# Antibody Fv design against a Micrococcus luteus sensor histidine kinase

A lone histidine stands out among the many acidic side chains on one face of the target, a sensor histidine kinase from Micrococcus luteus (the sequence may cover just one domain). All structures and binding effects here are computed, not measured, and may be mistaken.

Target sequence: MDLPARLDEFEARLHAAGFAVERSLTELEELPRSLELTVLRVVQESVTNILKHAPRRGTVRLTSELEGADRLVLCIASPMDEGEPRRDRVVVAMASGFGLAGMRERVAVFGGTLMAGPLGGCWVVRAELPLR

Starting Fv: VH: QVQLQQSDAELVKPGASVKISCKASGYTFTLFNMHWVKQKPEQGLEWIGYINPYSGNTKYNEKFKGKATLTADKSSSTAYMQLNSLTSEDSAVYFCKMGVSRYWGQGTTLTVSS VL: DIVMTQSQKFMSTSLGNRVSVTCKASQNIRIRVAWFQQKPGQSPKTLIYSASYRHSGVPDRFTGSGSGTDFTLTINNVQSEDLAEYFCQQYYSYPLTFGGGTKLEIK

Here is the predicted structure of the unmutated complex.
Amino acid sequence: MDLPARLDEFEARLHAAGFAVERSLTELEELPRSLELTVLRVVQESVTNILKHAPRRGTVRLTSELEGADRLVLCIASPMDEGEPRRDRVVVAMASGFGLAGMRERVAVFGGTLMAGPLGGCWVVRAELPLR
Amino acid sequence: QVQLQQSDAELVKPGASVKISCKASGYTFTLFNMHWVKQKPEQGLEWIGYINPYSGNTKYNEKFKGKATLTADKSSSTAYMQLNSLTSEDSAVYFCKMGVSRYWGQGTTLTVSS
Amino acid sequence: DIVMTQSQKFMSTSLGNRVSVTCKASQNIRIRVAWFQQKPGQSPKTLIYSASYRHSGVPDRFTGSGSGTDFTLTINNVQSEDLAEYFCQQYYSYPLTFGGGTKLEIK
Repeated sequence: MDLPARLDEFEARLHAAGFAVERSLTELEELPRSLELTVLRVVQESVTNILKHAPRRGTVRLTSELEGADRLVLCIASPMDEGEPRRDRVVVAMASGFGLAGMRERVAVFGGTLMAGPLGGCWVVRAELPLR
Repeated sequence: QVQLQQSDAELVKPGASVKISCKASGYTFTLFNMHWVKQKPEQGLEWIGYINPYSGNTKYNEKFKGKATLTADKSSSTAYMQLNSLTSEDSAVYFCKMGVSRYWGQGTTLTVSS
Repeated sequence: DIVMTQSQKFMSTSLGNRVSVTCKASQNIRIRVAWFQQKPGQSPKTLIYSASYRHSGVPDRFTGSGSGTDFTLTINNVQSEDLAEYFCQQYYSYPLTFGGGTKLEIK
């Protein structure tokens, strides 16, 4: 599997939908295959939710980095309109997405954690994955 | 609209330290890395490093390790770069930049002169 | 470190013309390139990211193209306000690195 190419495809889909994309992905080279697939699935489910529910303006942020020597942190932030009457509906829709529970279980298999919720006018998915 | 307001120009003597600030507005400060870039007159641009304002994690260009220290204050939405042990080679314009390819501050001119 | 090379340091053109500024990466960087415009005495302004996507507010006469190692910024219908220096930057891997710049003059 070519993870960089798959991530480029998701970026292109976000651009086609009207989002700008900020991408700063590090420490994804030479991942064990199971972690590589997990990263892909977390990004895939997050992008699917963004395309379904987020306002189609603003910037989607995709980042990854090491925390300490032993955890990969993957973060996906997407816009929510501050002050929009339907902001509560976007938060509820994204929180109730079927894939979120599955993503938590998948991440937990590796001893990791996944948090998702509103932060400063954005919806944020943050996965922490132990390295082997 | 995104704005990055940097502190005023500095004139300092060799051996001193300075701390340049970058105050962010118009976006959620903790969601984007803050990058710092050096530009000497009639020369190219050099990436110094970034800070992740959410976690405090930093990454530095090896050329600037020991020279630059990056910090951020979430409560004031302000990023800082401290430059130590200044020499004439540190005279430059320094920019903060939101993200790898997004918005630039107006620049802070540092002049190191005896 | 990835070296970004802008082989043309100076270019001169006339109003209304098309110009192309080139940038070559020392290795395959896919589409991880941005283009900046810096007018005299000003900070850089982002024009293009991900090789071909215009930043908000950038006129559509600026287009970016390329992938892999060879990248081009094209300015159609050059205007007097396009007098500037143009830089490419890669963000495929750290440290981030910039091209040496191309100064555009308008006759």

Numbering is sequential along each chain, with binder residues marked VH or VL. Each variant is built on the current lead and compared with it. The first lead is the starting Fv, for which no reliable binding pose is modelled.

1. VL I31L+R32F underperforms the starting Fv in silico. In CDR-L1, it reshapes an aliphatic side chain and trades a positive charge for an aromatic ring. Neither design docks reliably, so contacts cannot explain the drop.

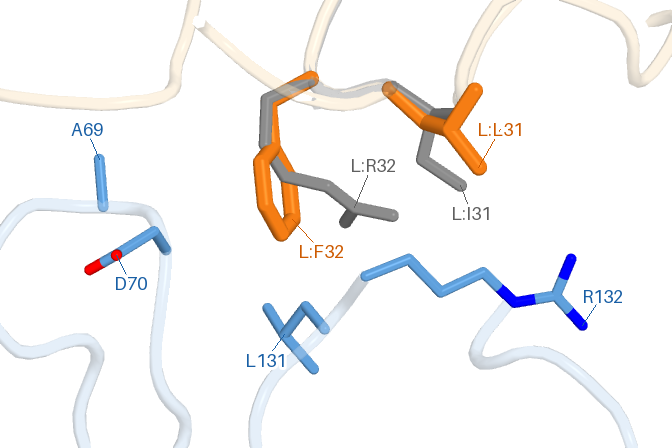
VL I31L+R32F near target A69, D70, L131 and R132, with old side chains in gray, new ones in orange and target residues in blue. These views use one predicted model apiece and draw its polar contacts as dashes; only those that persist from model to model count as bonds in the text.

2. With VH Y50W+VL Y94G, predicted affinity decreases. CDR-H2 gains a larger ring, while CDR-L3 loses a side chain and probably becomes more flexible. The pose remains uncertain.

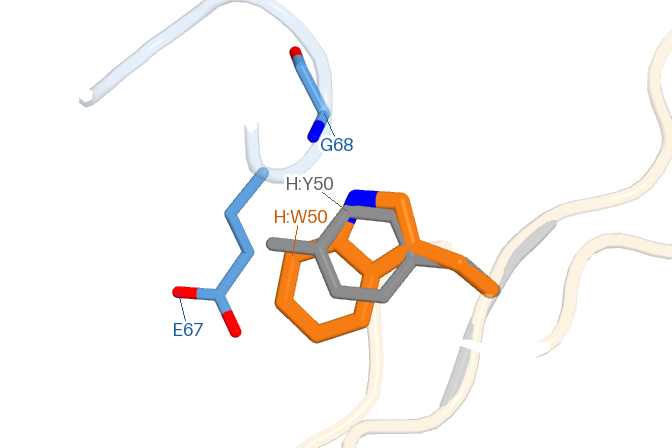
VH Y50W near target E67 and G68.

3. VL Y53H+Y94L is predicted to bind worse. Tyrosines in CDR-L2 and CDR-L3 give way to a smaller polar ring and an aliphatic group, and no dependable interface emerges.

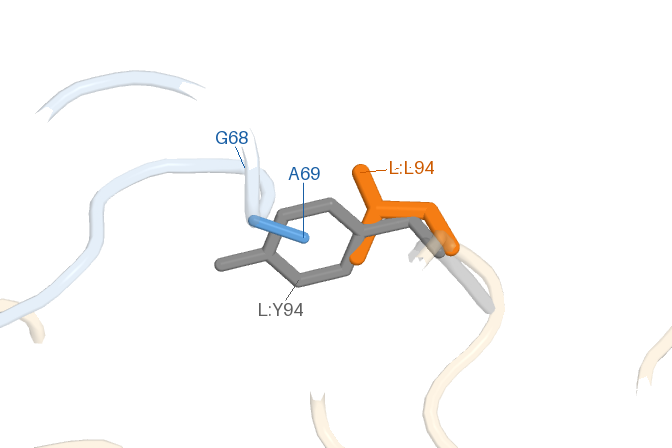
VL Y94L near target G68 and A69.

4. The modelled interaction gets weaker with VH F32K+VL R30F. A ring becomes a positive charge in CDR-H1, and the reverse happens in CDR-L1. Without a settled pose, the cause is unknown.

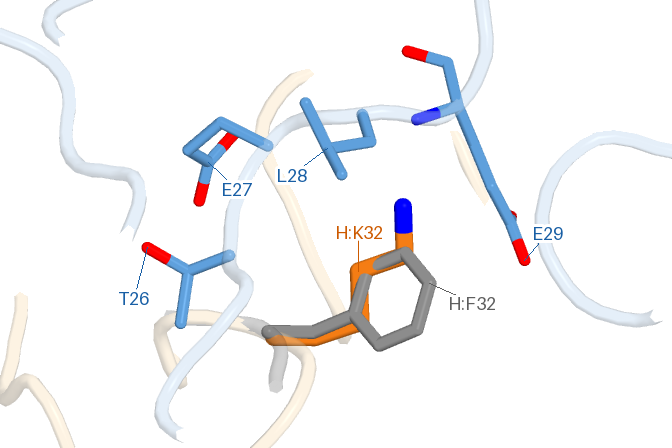
VH F32K beside target T26, E27, L28 and E29.

5. VH Y54F+VL Y49H scores below the current lead in silico. It removes a CDR-H2 hydroxyl and shortens a framework aromatic next to CDR-L2. The placement of the Fv stays unresolved.

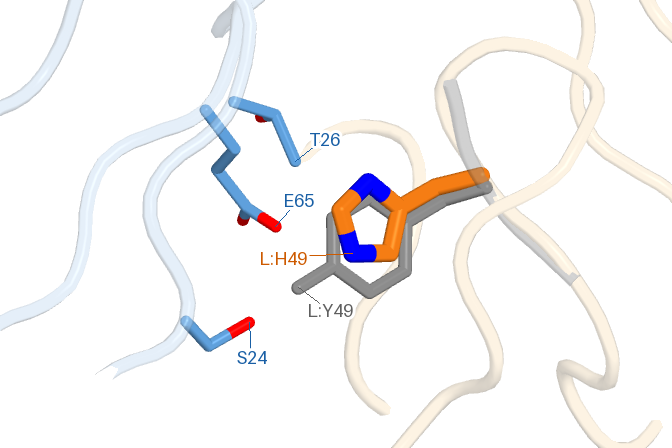
VL Y49H near target S24, T26 and E65.

6. For VH L31Y+VL Y49R, predicted affinity falls. CDR-H1 gains a ring and the VL framework a positive charge. That charge might seem suited to an acidic surface, but no credible pose results.

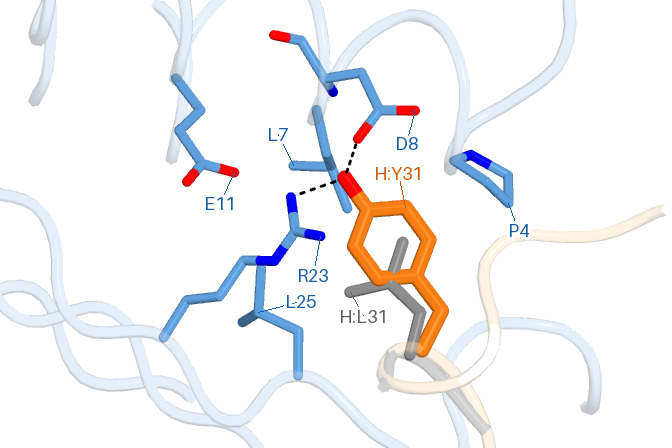
VH L31Y among target P4, D8, E11 and R23.

7. VL S50A+Y53W underperforms in silico. CDR-L2 loses two hydroxyls and becomes more hydrophobic. Again there are no trustworthy contacts to interpret, and the starting Fv remains the current lead.

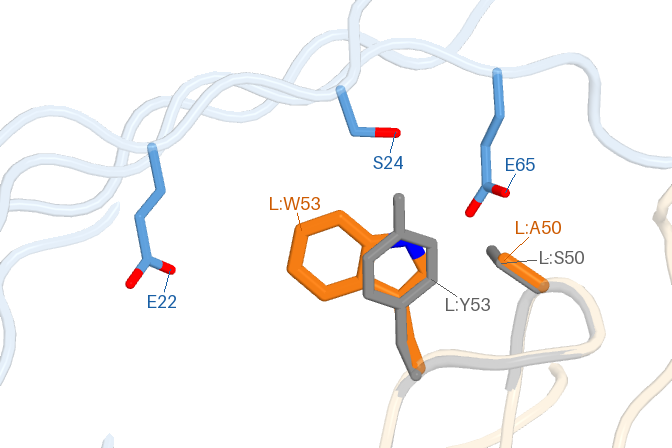
VL S50A+Y53W near target E22, S24 and E65.

8. VH T28S+R102Q is predicted to bind far better and becomes the current lead. A well-defined pose appears, in which VH Q102 of CDR-H3 hydrogen-bonds to and rests against target E22, on a strand. VH S28 of CDR-H1 only grazes the target loop at G120. Charge alone would favor arginine beside glutamate, so the shorter glutamine may simply fit better, though the two substitutions are not tested separately.

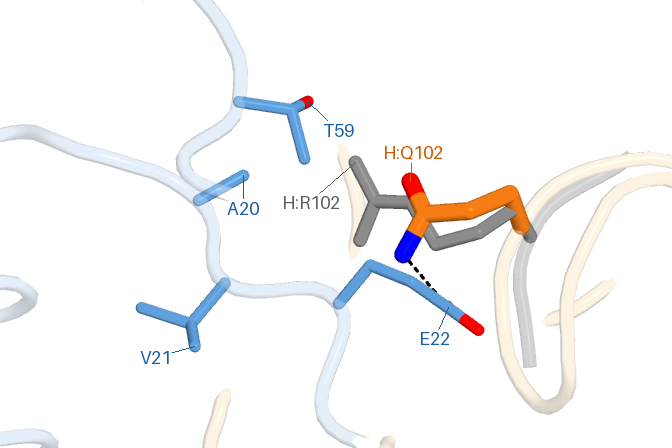
VH R102Q with target A20, V21, E22 and T59.

9. With VL S50Y+Y94H, the modelled interaction gets much weaker. In the current lead, VL S50 hydrogen-bonds to the helical target E11, while VL Y94 hydrogen-bonds to target S24 and lies against T26. The variant has no reliable pose. Tyrosine may be too bulky for the serine's place, and histidine may lack the reach of the tyrosine it replaces.

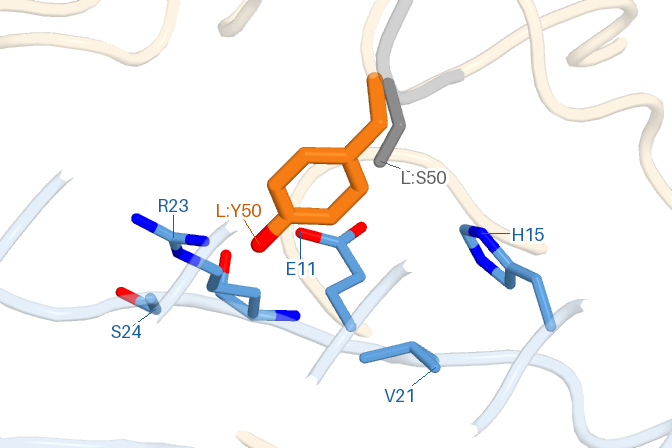
VL S50Y near target E11, H15 and R23, overlaid on the earlier design's pose.

10. Predicted affinity decreases sharply with VH F32I+VL Y49L. Before the change, VH F32 packs against target E22 and T59. VL Y49 hydrogen-bonds to target H15 and the backbone of V21, and also leans on V21. The defined pose is lost, plausibly because branched aliphatics offer neither a flat ring nor a hydroxyl.

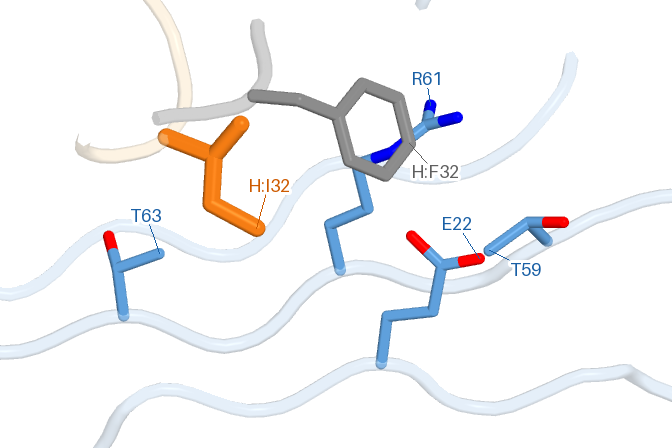
VH F32I with target E22, T59, R61 and T63.

11. VL I31Y+Y53L scores far below the current lead in silico. Both original residues touch the target helix, VL I31 at D8 and VL Y53 at H15, whereas the variant cannot be placed with confidence. Crowding at the first position or loss of ring packing at the second could be responsible.

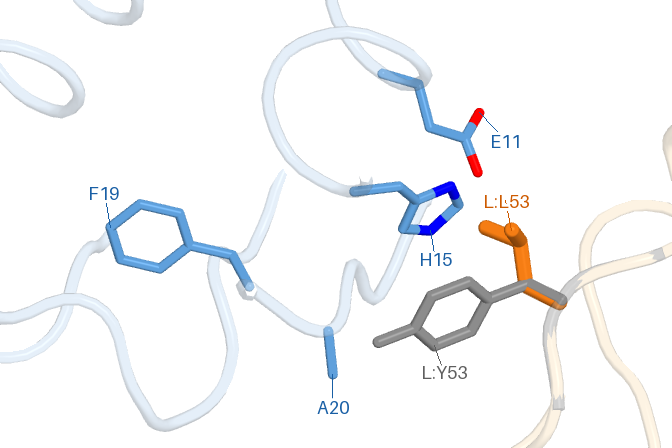
VL Y53L near target E11, H15 and F19, overlaid on the earlier design's pose.

12. VH N57G+G99R is predicted to bind much worse. Glycine removes the CDR-H2 amide that hydrogen-bonds to target E65. VH G99 only brushes target E22, and although arginine there would complement the charge, the base of CDR-H3 may have no room for it. No stable pose remains to confirm either explanation.

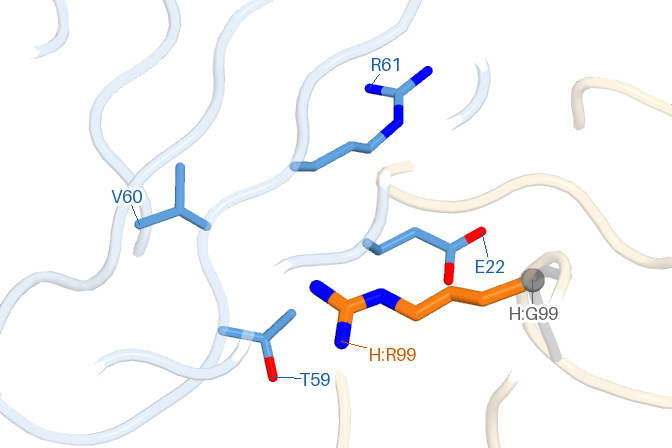
VH G99R near target E22, T59 and R61, overlaid on the earlier design's pose.

13. VH L31F+VL R32K underperforms by a wide margin in silico, and its pose is uncertain. In the current lead, VH L31 nestles against target L119 and C122, with its backbone hydrogen-bonded to R61. VL R32 forms salt bridges with target D8 and E11 and lies against the like-charged R23. Lysine keeps the charge, so a poor fit of the phenyl ring is one plausible cause.

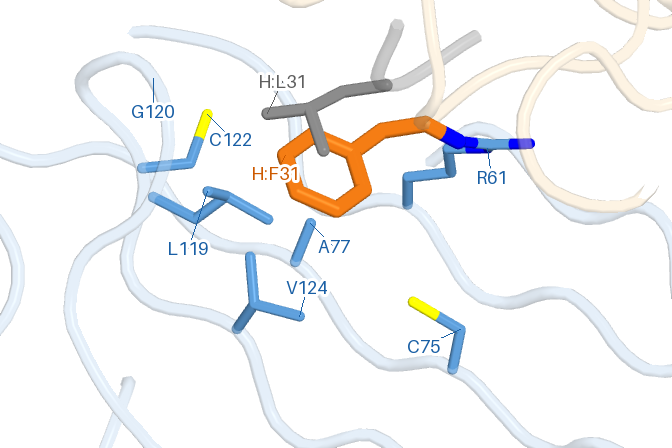
VH L31F with target R61, L119, C122 and V124.

14. Predicted affinity increases with VH F32Y+S101T, which becomes the current lead. VH Y32 keeps the ring against target E22 but now packs with R61 instead of T59. VH T101 retains both of the serine's hydrogen bonds to target E22, from backbone and side chain. Elsewhere, VL Y49 gains packing with target H15. Adding a little bulk while preserving the existing chemistry may tighten the fit, but neither substitution can be credited alone.

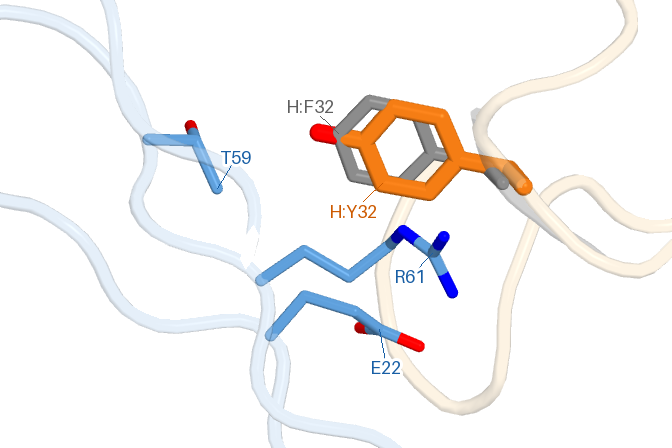
VH F32Y with target E22, T59 and R61.

15. The modelled interaction weakens greatly with VL Y53R+Y92K. VL Y53 had rested on target H15, while VL Y92 in CDR-L3 had only skimmed target T26. With two flexible cations in their place, the pose is no longer dependable. As in variant 11, losing the ring at the histidine may contribute.

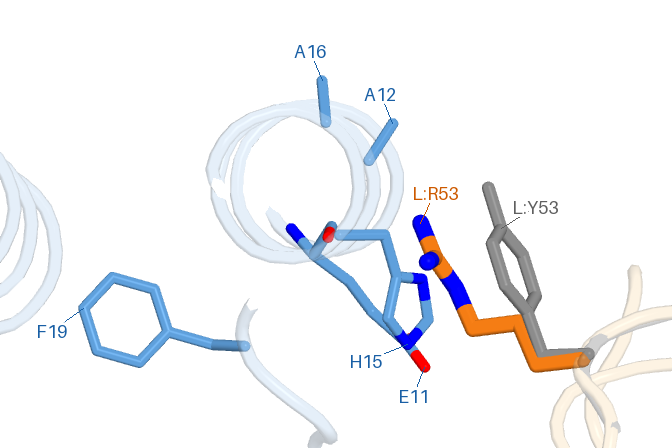
VL Y53R near target E11, A12 and H15, overlaid on the earlier design's pose.

16. VH Q102E+VL R32Q scores about level with the current lead in silico and is not carried forward. VH E102 loses the hydrogen bond to target E22 and puts a like charge beside it. VL Q32 gives up a salt bridge with target E11, but exchanges repulsion with R23 for a hydrogen bond and keeps the packing there. Gains and losses may cancel.

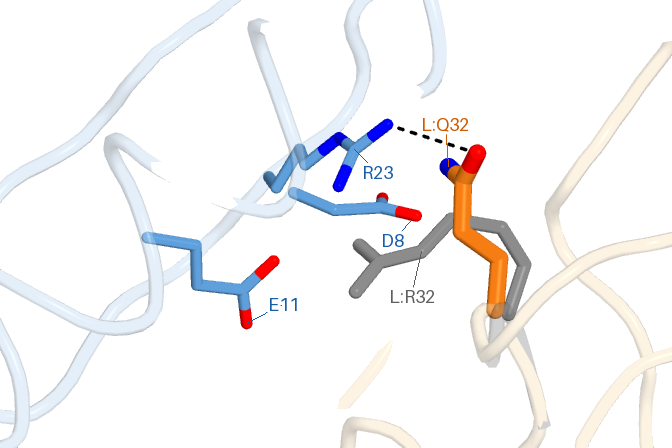
VL R32Q with target D8, E11 and R23.

17. VH N33H+VL S93K outperforms the current lead in silico and replaces it. Where VH N33 in CDR-H1 hardly reached target E65, the histidine both hydrogen-bonds to it and packs against it. VL position 93 stays peripheral, its faint contact moving from target T26 to E29. The histidine is the likelier contributor, though it is not tested alone.

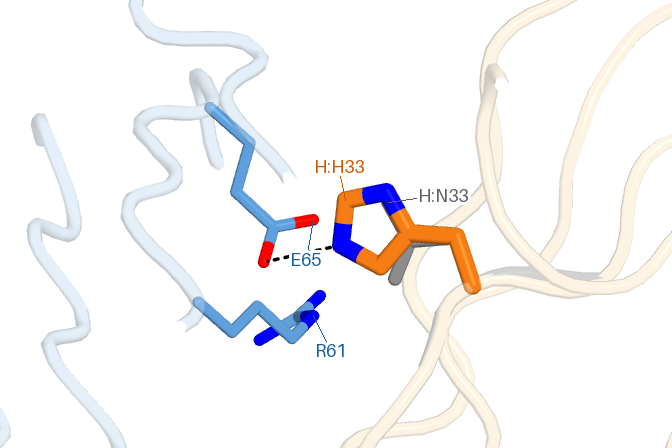
VH N33H with target R61 and E65.

## Final design

Variant 17 is the best overall, with a confidently modelled interface and predicted binding far better than the start. It carries VH T28S+F32Y+N33H+S101T+R102Q and VL S93K.

Final Fv: VH: QVQLQQSDAELVKPGASVKISCKASGYSFTLYHMHWVKQKPEQGLEWIGYINPYSGNTKYNEKFKGKATLTADKSSSTAYMQLNSLTSEDSAVYFCKMGVTQYWGQGTTLTVSS VL: DIVMTQSQKFMSTSLGNRVSVTCKASQNIRIRVAWFQQKPGQSPKTLIYSASYRHSGVPDRFTGSGSGTDFTLTINNVQSEDLAEYFCQQYYKYPLTFGGGTKLEIK

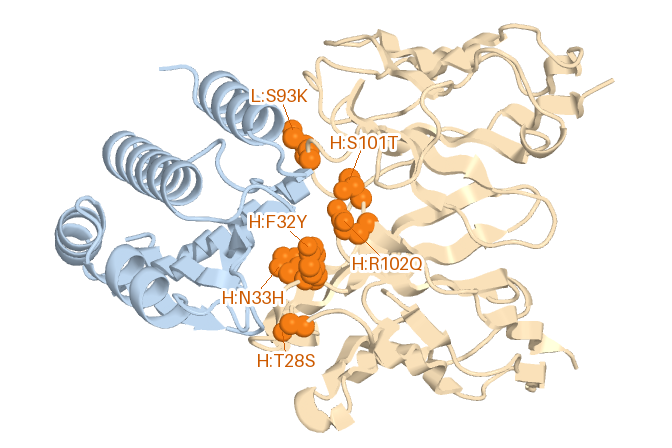
The whole final complex, with the target in pale blue, the binder in pale orange and side chains that differ from the start as orange spheres.

## What the predictions favor

The models favor neutral hydrogen-bond donors around two target glutamates. Target E22 engages the backbones of VH V100 and T101 and the side chains of VH T101 and Q102, with the VH Y32 ring alongside. Target E65 is bonded by VH H33, Y50, N52 and N57. Nearby, VH L31 and Y54 give hydrophobic cover to target L119.

On the target helix, H15 appears to want aromatic neighbors, supplied by VL Y49 and Y53, and E11 pairs with the small hydroxyl of VL S50. Salt bridges join VL R30 to target D8 and VH K59 to target E27.

The predictions argue against removing the rings at VH 32 and VL 49, 53 and 94, and against adding bulk at VH 31, VH 99 or VL 50. They also give no support to adding positive charge indiscriminately because the surface is acidic. Since every variant pairs two substitutions, these preferences for single positions remain inferences.